Researcher: The target is a cystatin domain from a flowering plant of the Pentapetalae, and the binder is a 75-residue minibinder.

Target sequence: MLCDGICGIPGGWQPITNLKDPHVVEIAEFAVTQHNKVAKENLKFESVIKGETQVVAGMNYKLVLAAKDGEAENNYEAVVWEKAWLGYRNLTSFKIVHS

Starting binder sequence: SKEEERRHLRIIADAMRRRGLPVADDPENPVRFKSPRKRLMLRRALRSLRFMSNQGYSEKALEANAEAFAADLQQ

The two are predicted to dock like this:
Amino acid sequence: MLCDGICGIPGGWQPITNLKDPHVVEIAEFAVTQHNKVAKENLKFESVIKGETQVVAGMNYKLVLAAKDGEAENNYEAVVWEKAWLGYRNLTSFKIVHS
Amino acid sequence: SKEEERRHLRIIADAMRRRGLPVADDPENPVRFKSPRKRLMLRRALRSLRFMSNQGYSEKALEANAEAFAADLQQ
Repeated sequence: MLCDGICGIPGGWQPITNLKDPHVVEIAEFAVTQHNKVAKENLKFESVIKGETQVVAGMNYKLVLAAKDGEAENNYEAVVWEKAWLGYRNLTSFKIVHS
Repeated sequence: SKEEERRHLRIIADAMRRRGLPVADDPENPVRFKSPRKRLMLRRALRSLRFMSNQGYSEKALEANAEAFAADLQQ
């Protein structure tokens, strides 16, 4: 089976190798900020735990990030679509991850 | 590096060529925009390709991203 980063459809998900890359952190911060605005919450971004990217007329980022909700720290999965050359970002999914 | 940026510029220029967009016959500066907006778009596209290269993406993945950029130039 040939899988050129795309397994049976355009764009497969690929692991992010450098989670400390400033751009990855920036996308995660955007996700938390946008979620807070939409959901009327006050989560405090802490760190990116893991993530994947997908090339889809721009870039999708699927990140597992840690954020504080008051004194409690929770993990969340966020999906952000970005077209960097347009300066465009859209938070398409944000949900708590339960272990 | 200058070599990596030249590679990324070639990838963008090739995508633009495939769409009939103007490309200069100069491998060091094949994409020339007069518009400040398009120059910013190009700078951001190059940073995006650099991010992808730093993450270990294949050339085919870089080409796909450059194709999306070229498509948006026509819009």

Where does the binder sit?

Modeller: Its second and third helices and the loop between them cover a site that includes the target's helical His23, Val24 and Trp85, strand residues such as Tyr61 and Lys83, and loops around Thr17 and Ala57. All structures and binding effects here are computed, not measured, and may be mistaken. Each mutant is compared with the baseline, the best design so far, and its substitutions carry forward only if it becomes the new baseline.

Researcher: Do Lys60Tyr and Asp72Val, in the third helix, make the binder bind better?

Modeller: No, predicted binding is far worse. Binder position 60 has no steady contact either way. Asp72, however, forms a salt bridge with the target's Lys83 and a hydrogen bond to its Trp85. Valine can make neither, which is the likelier cause.

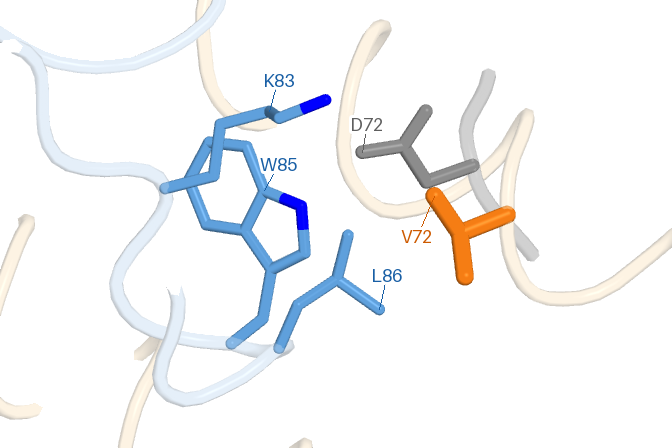
Asp72Val near the target's Lys83, Trp85 and Leu86, with the old side chain gray, the new one orange and target residues blue. The close-ups each come from a single predicted structure, whose polar contacts are dashed; the text goes by what most predictions agree on, which may be fewer bonds.

Researcher: Would Asn65Ser, in the same helix, tighten or loosen the grip?

Modeller: Neither, by prediction. Asparagine rests against the target's Trp85, while the shorter serine only grazes it and Val55. That packing seems dispensable.

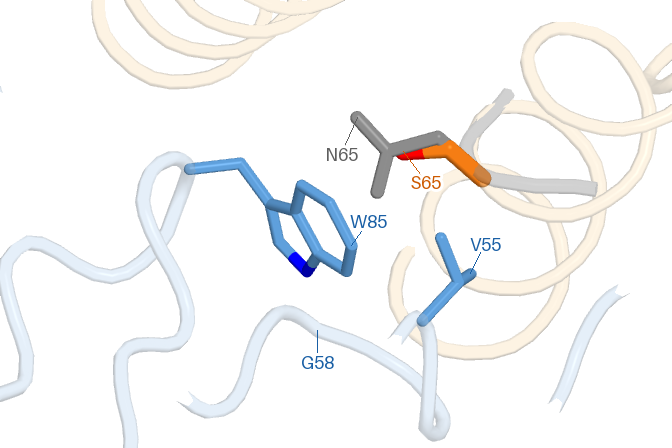
Asn65Ser with the target's Val55, Gly58 and Trp85.

Researcher: Is Gln55Phe, in the second helix, a gain or a loss?

Modeller: A predicted loss. Glutamine hydrogen-bonds to the target's Thr17 and to the backbone at Thr17 and Asn18. Phenylalanine lies against target Ile16, Asn18, Asp21 and Val24, and its backbone bonds to Gln14, but this apparently cannot replace the amide's hold on the loop.

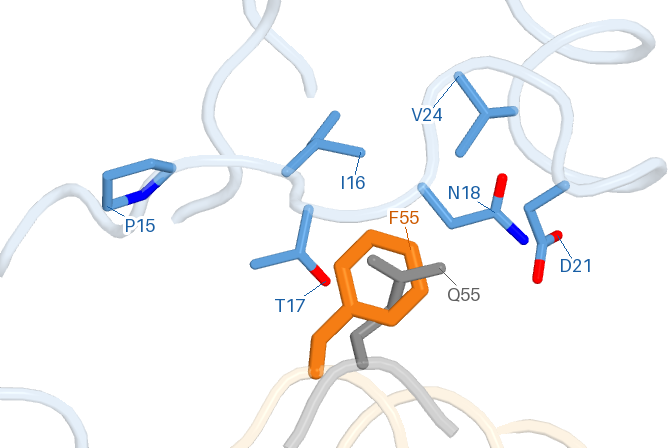
Gln55Phe with the target's Ile16, Thr17, Asn18, Asp21 and Val24.

Researcher: Do Ala45Met and Ala61Gln improve binding?

Modeller: Yes, predicted binding goes up, and this becomes the baseline. In the second helix, Met45 keeps alanine's contact with the target's Trp85 using a longer nonpolar side chain. In the third, Gln61 packs against target Val55, which alanine only brushes, and hydrogen-bonds to Gln14. The binder's Tyr57 and Asn65 also gain contacts. Either substitution could be responsible.

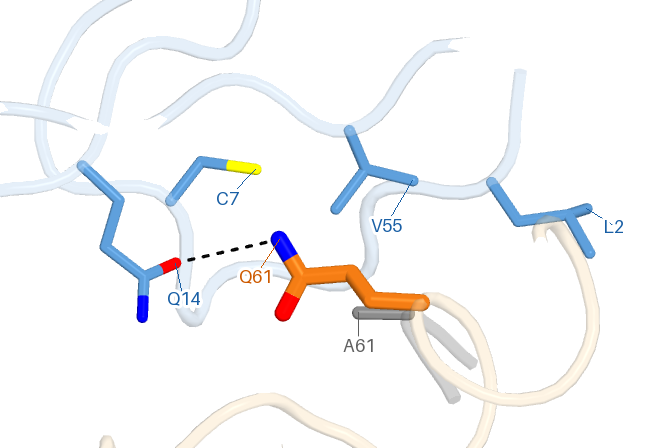
Ala61Gln with the target's Gln14 and Val55.

Researcher: Would Phe51Gly with Ala68Leu tighten or loosen the grip?

Modeller: Loosen it greatly, in the prediction, and the binder can no longer be placed reliably. Phe51, in the second helix, lies against the target's Asp21, His23, Val24 and Tyr61. Ala68, in the third, meets target Ala57 and Trp85. Glycine removes the ring and may weaken the helix, while leucine may crowd its neighbours.

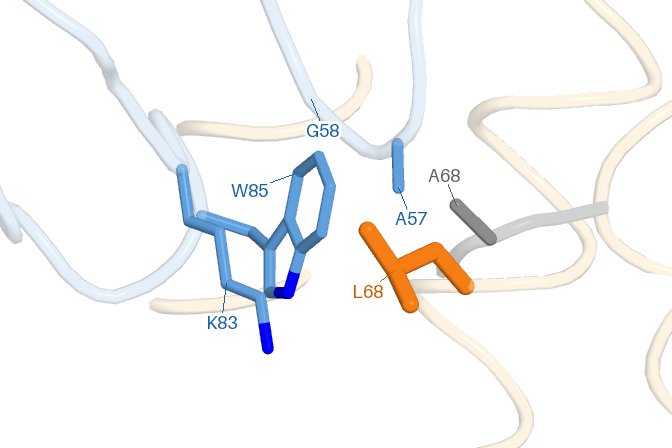
Ala68Leu with the target's Ala57, Gly58, Lys83 and Trp85.

Researcher: Does Met52Asp, in the second helix, count as a gain or a loss?

Modeller: A loss, as modelled. Methionine packs against the target's Met59, which aspartate hardly reaches. A short, charged side chain is probably a poor partner for that greasy surface.

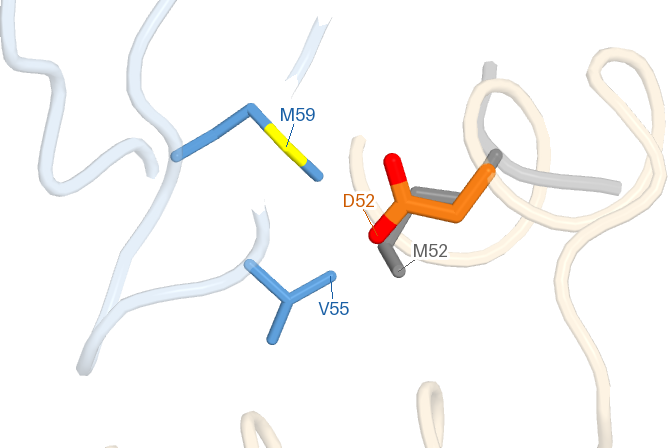
Met52Asp with the target's Val55 and Met59.

Researcher: Does Lys60Thr make it bind better?

Modeller: No, predicted binding stays about the same. In this baseline Lys60 leans on the target's Asp4. Threonine has no lasting contact, so that touch seems to be worth little.

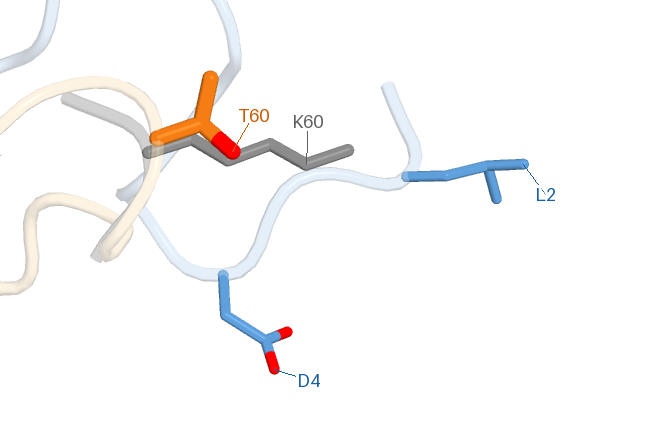
Lys60Thr with the target's Leu2 and Asp4.

Researcher: Would Arg7Ala with Lys60Arg tighten or loosen things?

Modeller: Neither is expected. Binder position 7, in the first helix, has no steady target contact before or after. Arg60 keeps the positive charge and trades the target's Asp4 for Pro10, to no evident benefit.

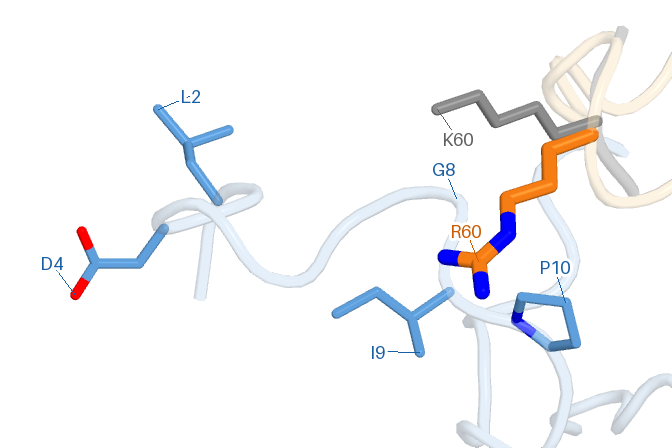
Lys60Arg with the target's Asp4 and Pro10.

Researcher: Is Glu63Trp with Ala64Gly, both in the third helix, a gain or a loss?

Modeller: A predicted wash. Tryptophan, like the glutamate it replaces, finds no steady partner. Glycine gives up alanine's faint touch on the target's Val55, and the binder's Tyr57 also loses contact with that valine, seemingly at little cost.

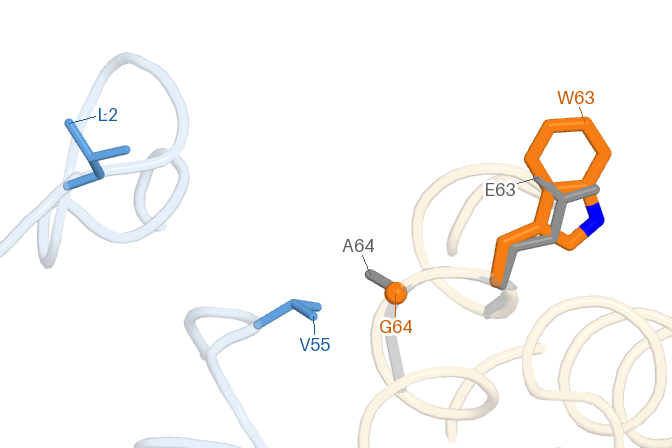
Glu63Trp and Ala64Gly with the target's Leu2 and Val55.

Researcher: Do Phe51Met and Gln55Asn make it bind better?

Modeller: No, it is predicted to bind far worse. Methionine only skims the target's Asp21, His23 and Tyr61, and misses Val24. Asparagine keeps the amide but is one carbon shorter, and bonds to target Asp21 instead of Thr17 and Asn18. Both losses could contribute.

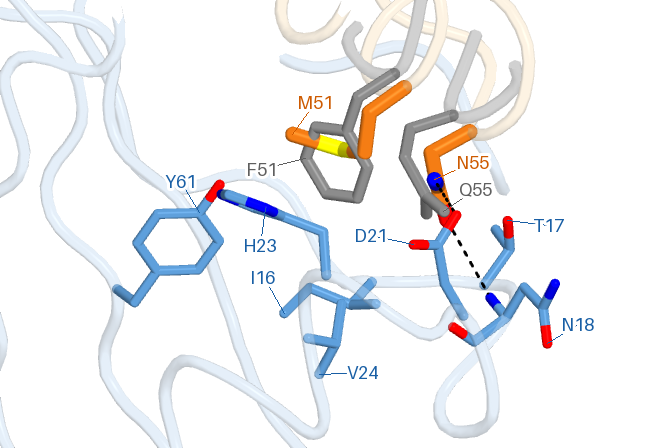
Phe51Met and Gln55Asn with the target's Thr17, Asn18, Asp21, His23, Val24 and Tyr61.

Researcher: Would Met52Phe with Gln55Thr tighten or loosen the grip?

Modeller: Loosen it sharply, as computed. Phenylalanine retains the contact with the target's Met59, but threonine loses glutamine's hydrogen bonds and just grazes target Pro15 and Thr53. The lost bonds are the likelier cause, though a poorly fitting ring cannot be excluded.

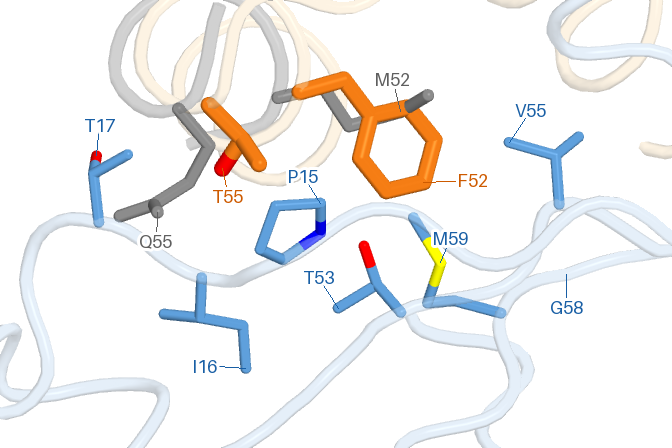
Met52Phe and Gln55Thr with the target's Pro15, Thr17, Thr53 and Met59.

Researcher: Is Ser48Asn with Phe51Val a gain or a loss?

Modeller: A large predicted loss. Asn48, in the second helix, sits more closely against the target's Ala84 than serine does, but Val51 keeps only target His23 of the ring's partners. The binder's Arg44 loses its Ala84 contact, and its Gln55 a bond to Thr17. I suspect valine is too small to stand in for the ring.

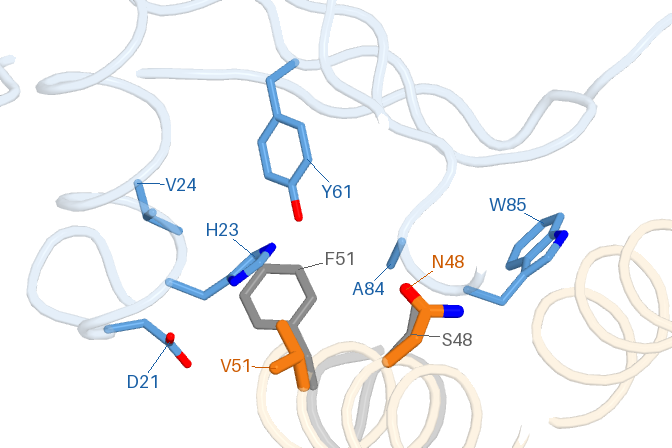
Ser48Asn and Phe51Val with the target's Asp21, His23, Val24, Tyr61 and Ala84.

Researcher: Does Phe51Tyr improve binding?

Modeller: No, predicted binding falls steeply. The ring still meets the target's Asp21, Val24 and Tyr61 but loses His23. Since only a hydroxyl is added, the spot may be too snug for it, or leave it without a hydrogen-bond partner.

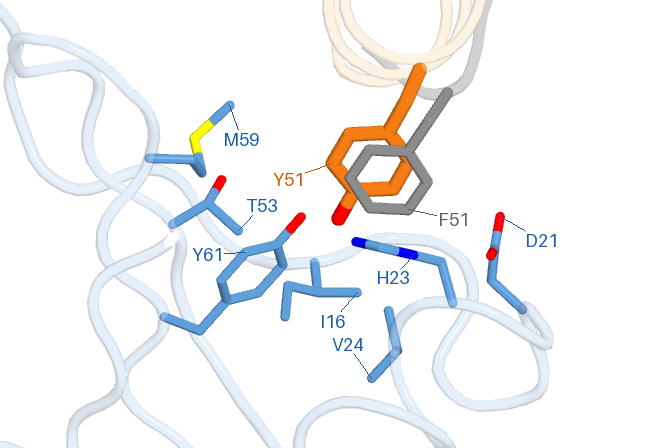
Phe51Tyr with the target's Asp21, His23, Val24 and Tyr61.

Researcher: Would Lys60Ser with Gln61Asp tighten or loosen the grip?

Modeller: Likely neither, the prediction says. Serine drops the contact with the target's Asp4. Aspartate stays against target Val55 but loses the hydrogen bond to Gln14, which suggests that bond adds little.

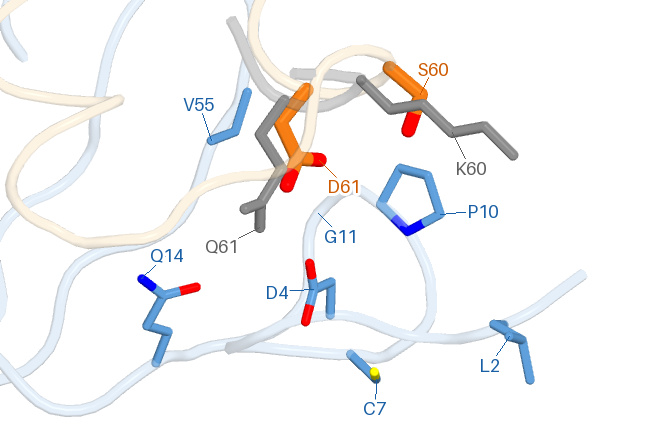
Lys60Ser and Gln61Asp with the target's Asp4, Gln14 and Val55.

Researcher: Is Ser48Ala a gain or a loss?

Modeller: Seemingly neither, as modelled. Both small side chains scarcely reach the target's Ala84, and the serine hydroxyl appears unnecessary.

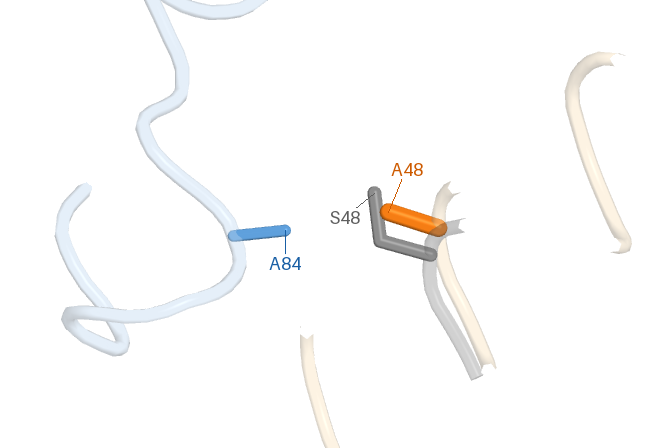
Ser48Ala with the target's Ala84.

Researcher: Does Ser48Leu make it bind better?

Modeller: Yes, predicted binding rises, and this is the new baseline. Where serine only brushes the target's Ala84, leucine packs against both Ala84 and Trp85. It probably fills a nonpolar gap that serine and alanine leave open.

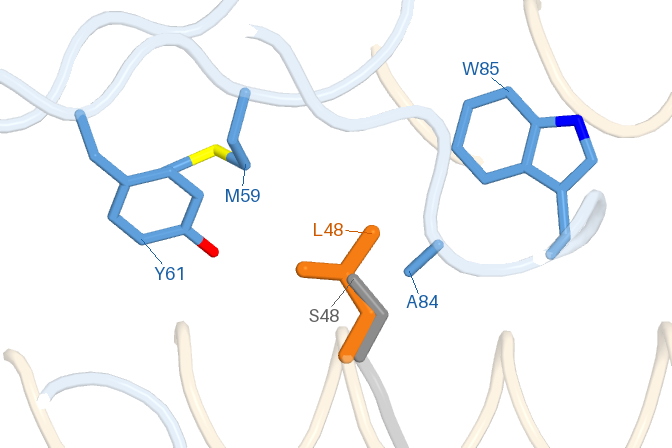
Ser48Leu with the target's Met59, Tyr61, Ala84 and Trp85.

Researcher: Would His8Gln with Tyr57Leu tighten or loosen the grip?

Modeller: Tighten it, by prediction, so both join the baseline. Binder position 8, in the first helix, has no steady target contact either way. Tyr57, in the loop, touches the target's Gln14, Val55 and Met59 and hydrogen-bonds to Thr53, whereas leucine keeps only Gln14. The contacts don't explain the gain, and neither substitution can be credited alone.

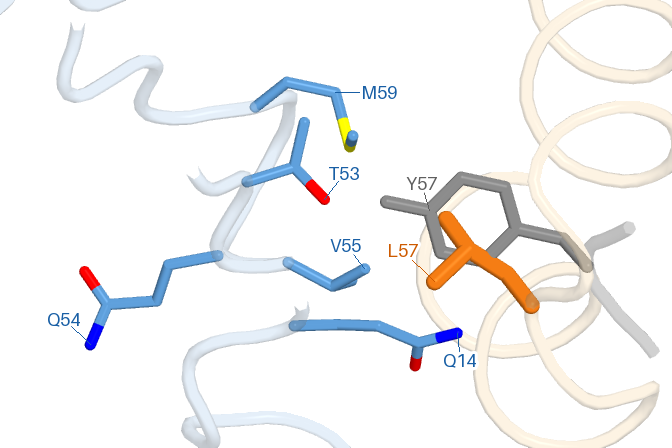
Tyr57Leu with the target's Gln14, Thr53, Val55 and Met59.

Researcher: Is Gln61Ala a gain or a loss?

Modeller: A wash, as computed. In this baseline Gln61 simply rests on the target's Val55, which alanine hardly touches. This hints that Met45 supplied the earlier gain, although the surrounding design has since changed.

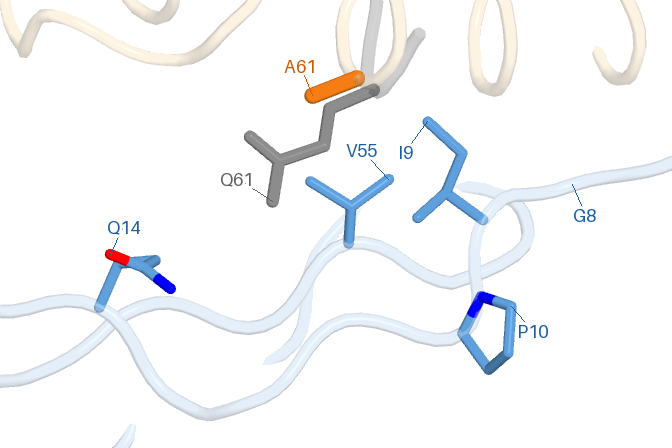
Gln61Ala with the target's Gln14 and Val55.

Researcher: Which design is best overall?

Modeller: The one carrying His8Gln, Ala45Met, Ser48Leu, Tyr57Leu and Ala61Gln. It is predicted to bind far better than the start, with a confidently modelled interface.

Final binder sequence: SKEEERRQLRIIADAMRRRGLPVADDPENPVRFKSPRKRLMLRRMLRLLRFMSNQGLSEKQLEANAEAFAADLQQ

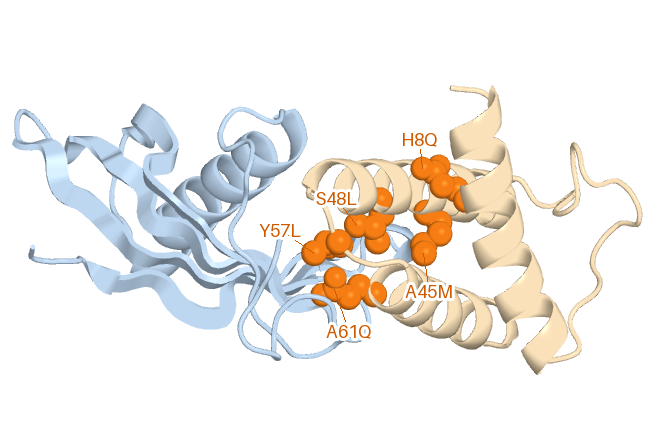
The whole final complex, with the target pale blue, the binder pale orange and side chains that differ from the start as orange spheres.

Researcher: So what does this target want from a binder?

Modeller: The predictions favor nonpolar cover around the target's Trp85. Binder Met41, Arg44, Met45, Leu48, Asn65, Ala68 and Phe69 surround it, and the clearest single gain comes from leucine at 48. They also favor phenylalanine at binder position 51 against the target's His23, Val24 and Tyr61, and methionine at 52 against its Met59.

The favored polar anchors are binder Gln55, reaching the target's Thr17, and probably Asp72, bonding to its Lys83 and Trp85. The final model also has a salt bridge from binder Arg47 to target Glu26, whose worth is untested. Leucine suits binder position 57, at least alongside Gln8, while 60, 61 and 63 to 65 appear tolerant.

The predictions argue against aspartate at 52, removing the carboxylate at 72, and replacing Gln55. Above all, they argue against altering Phe51, where even an added hydroxyl carries a large predicted cost.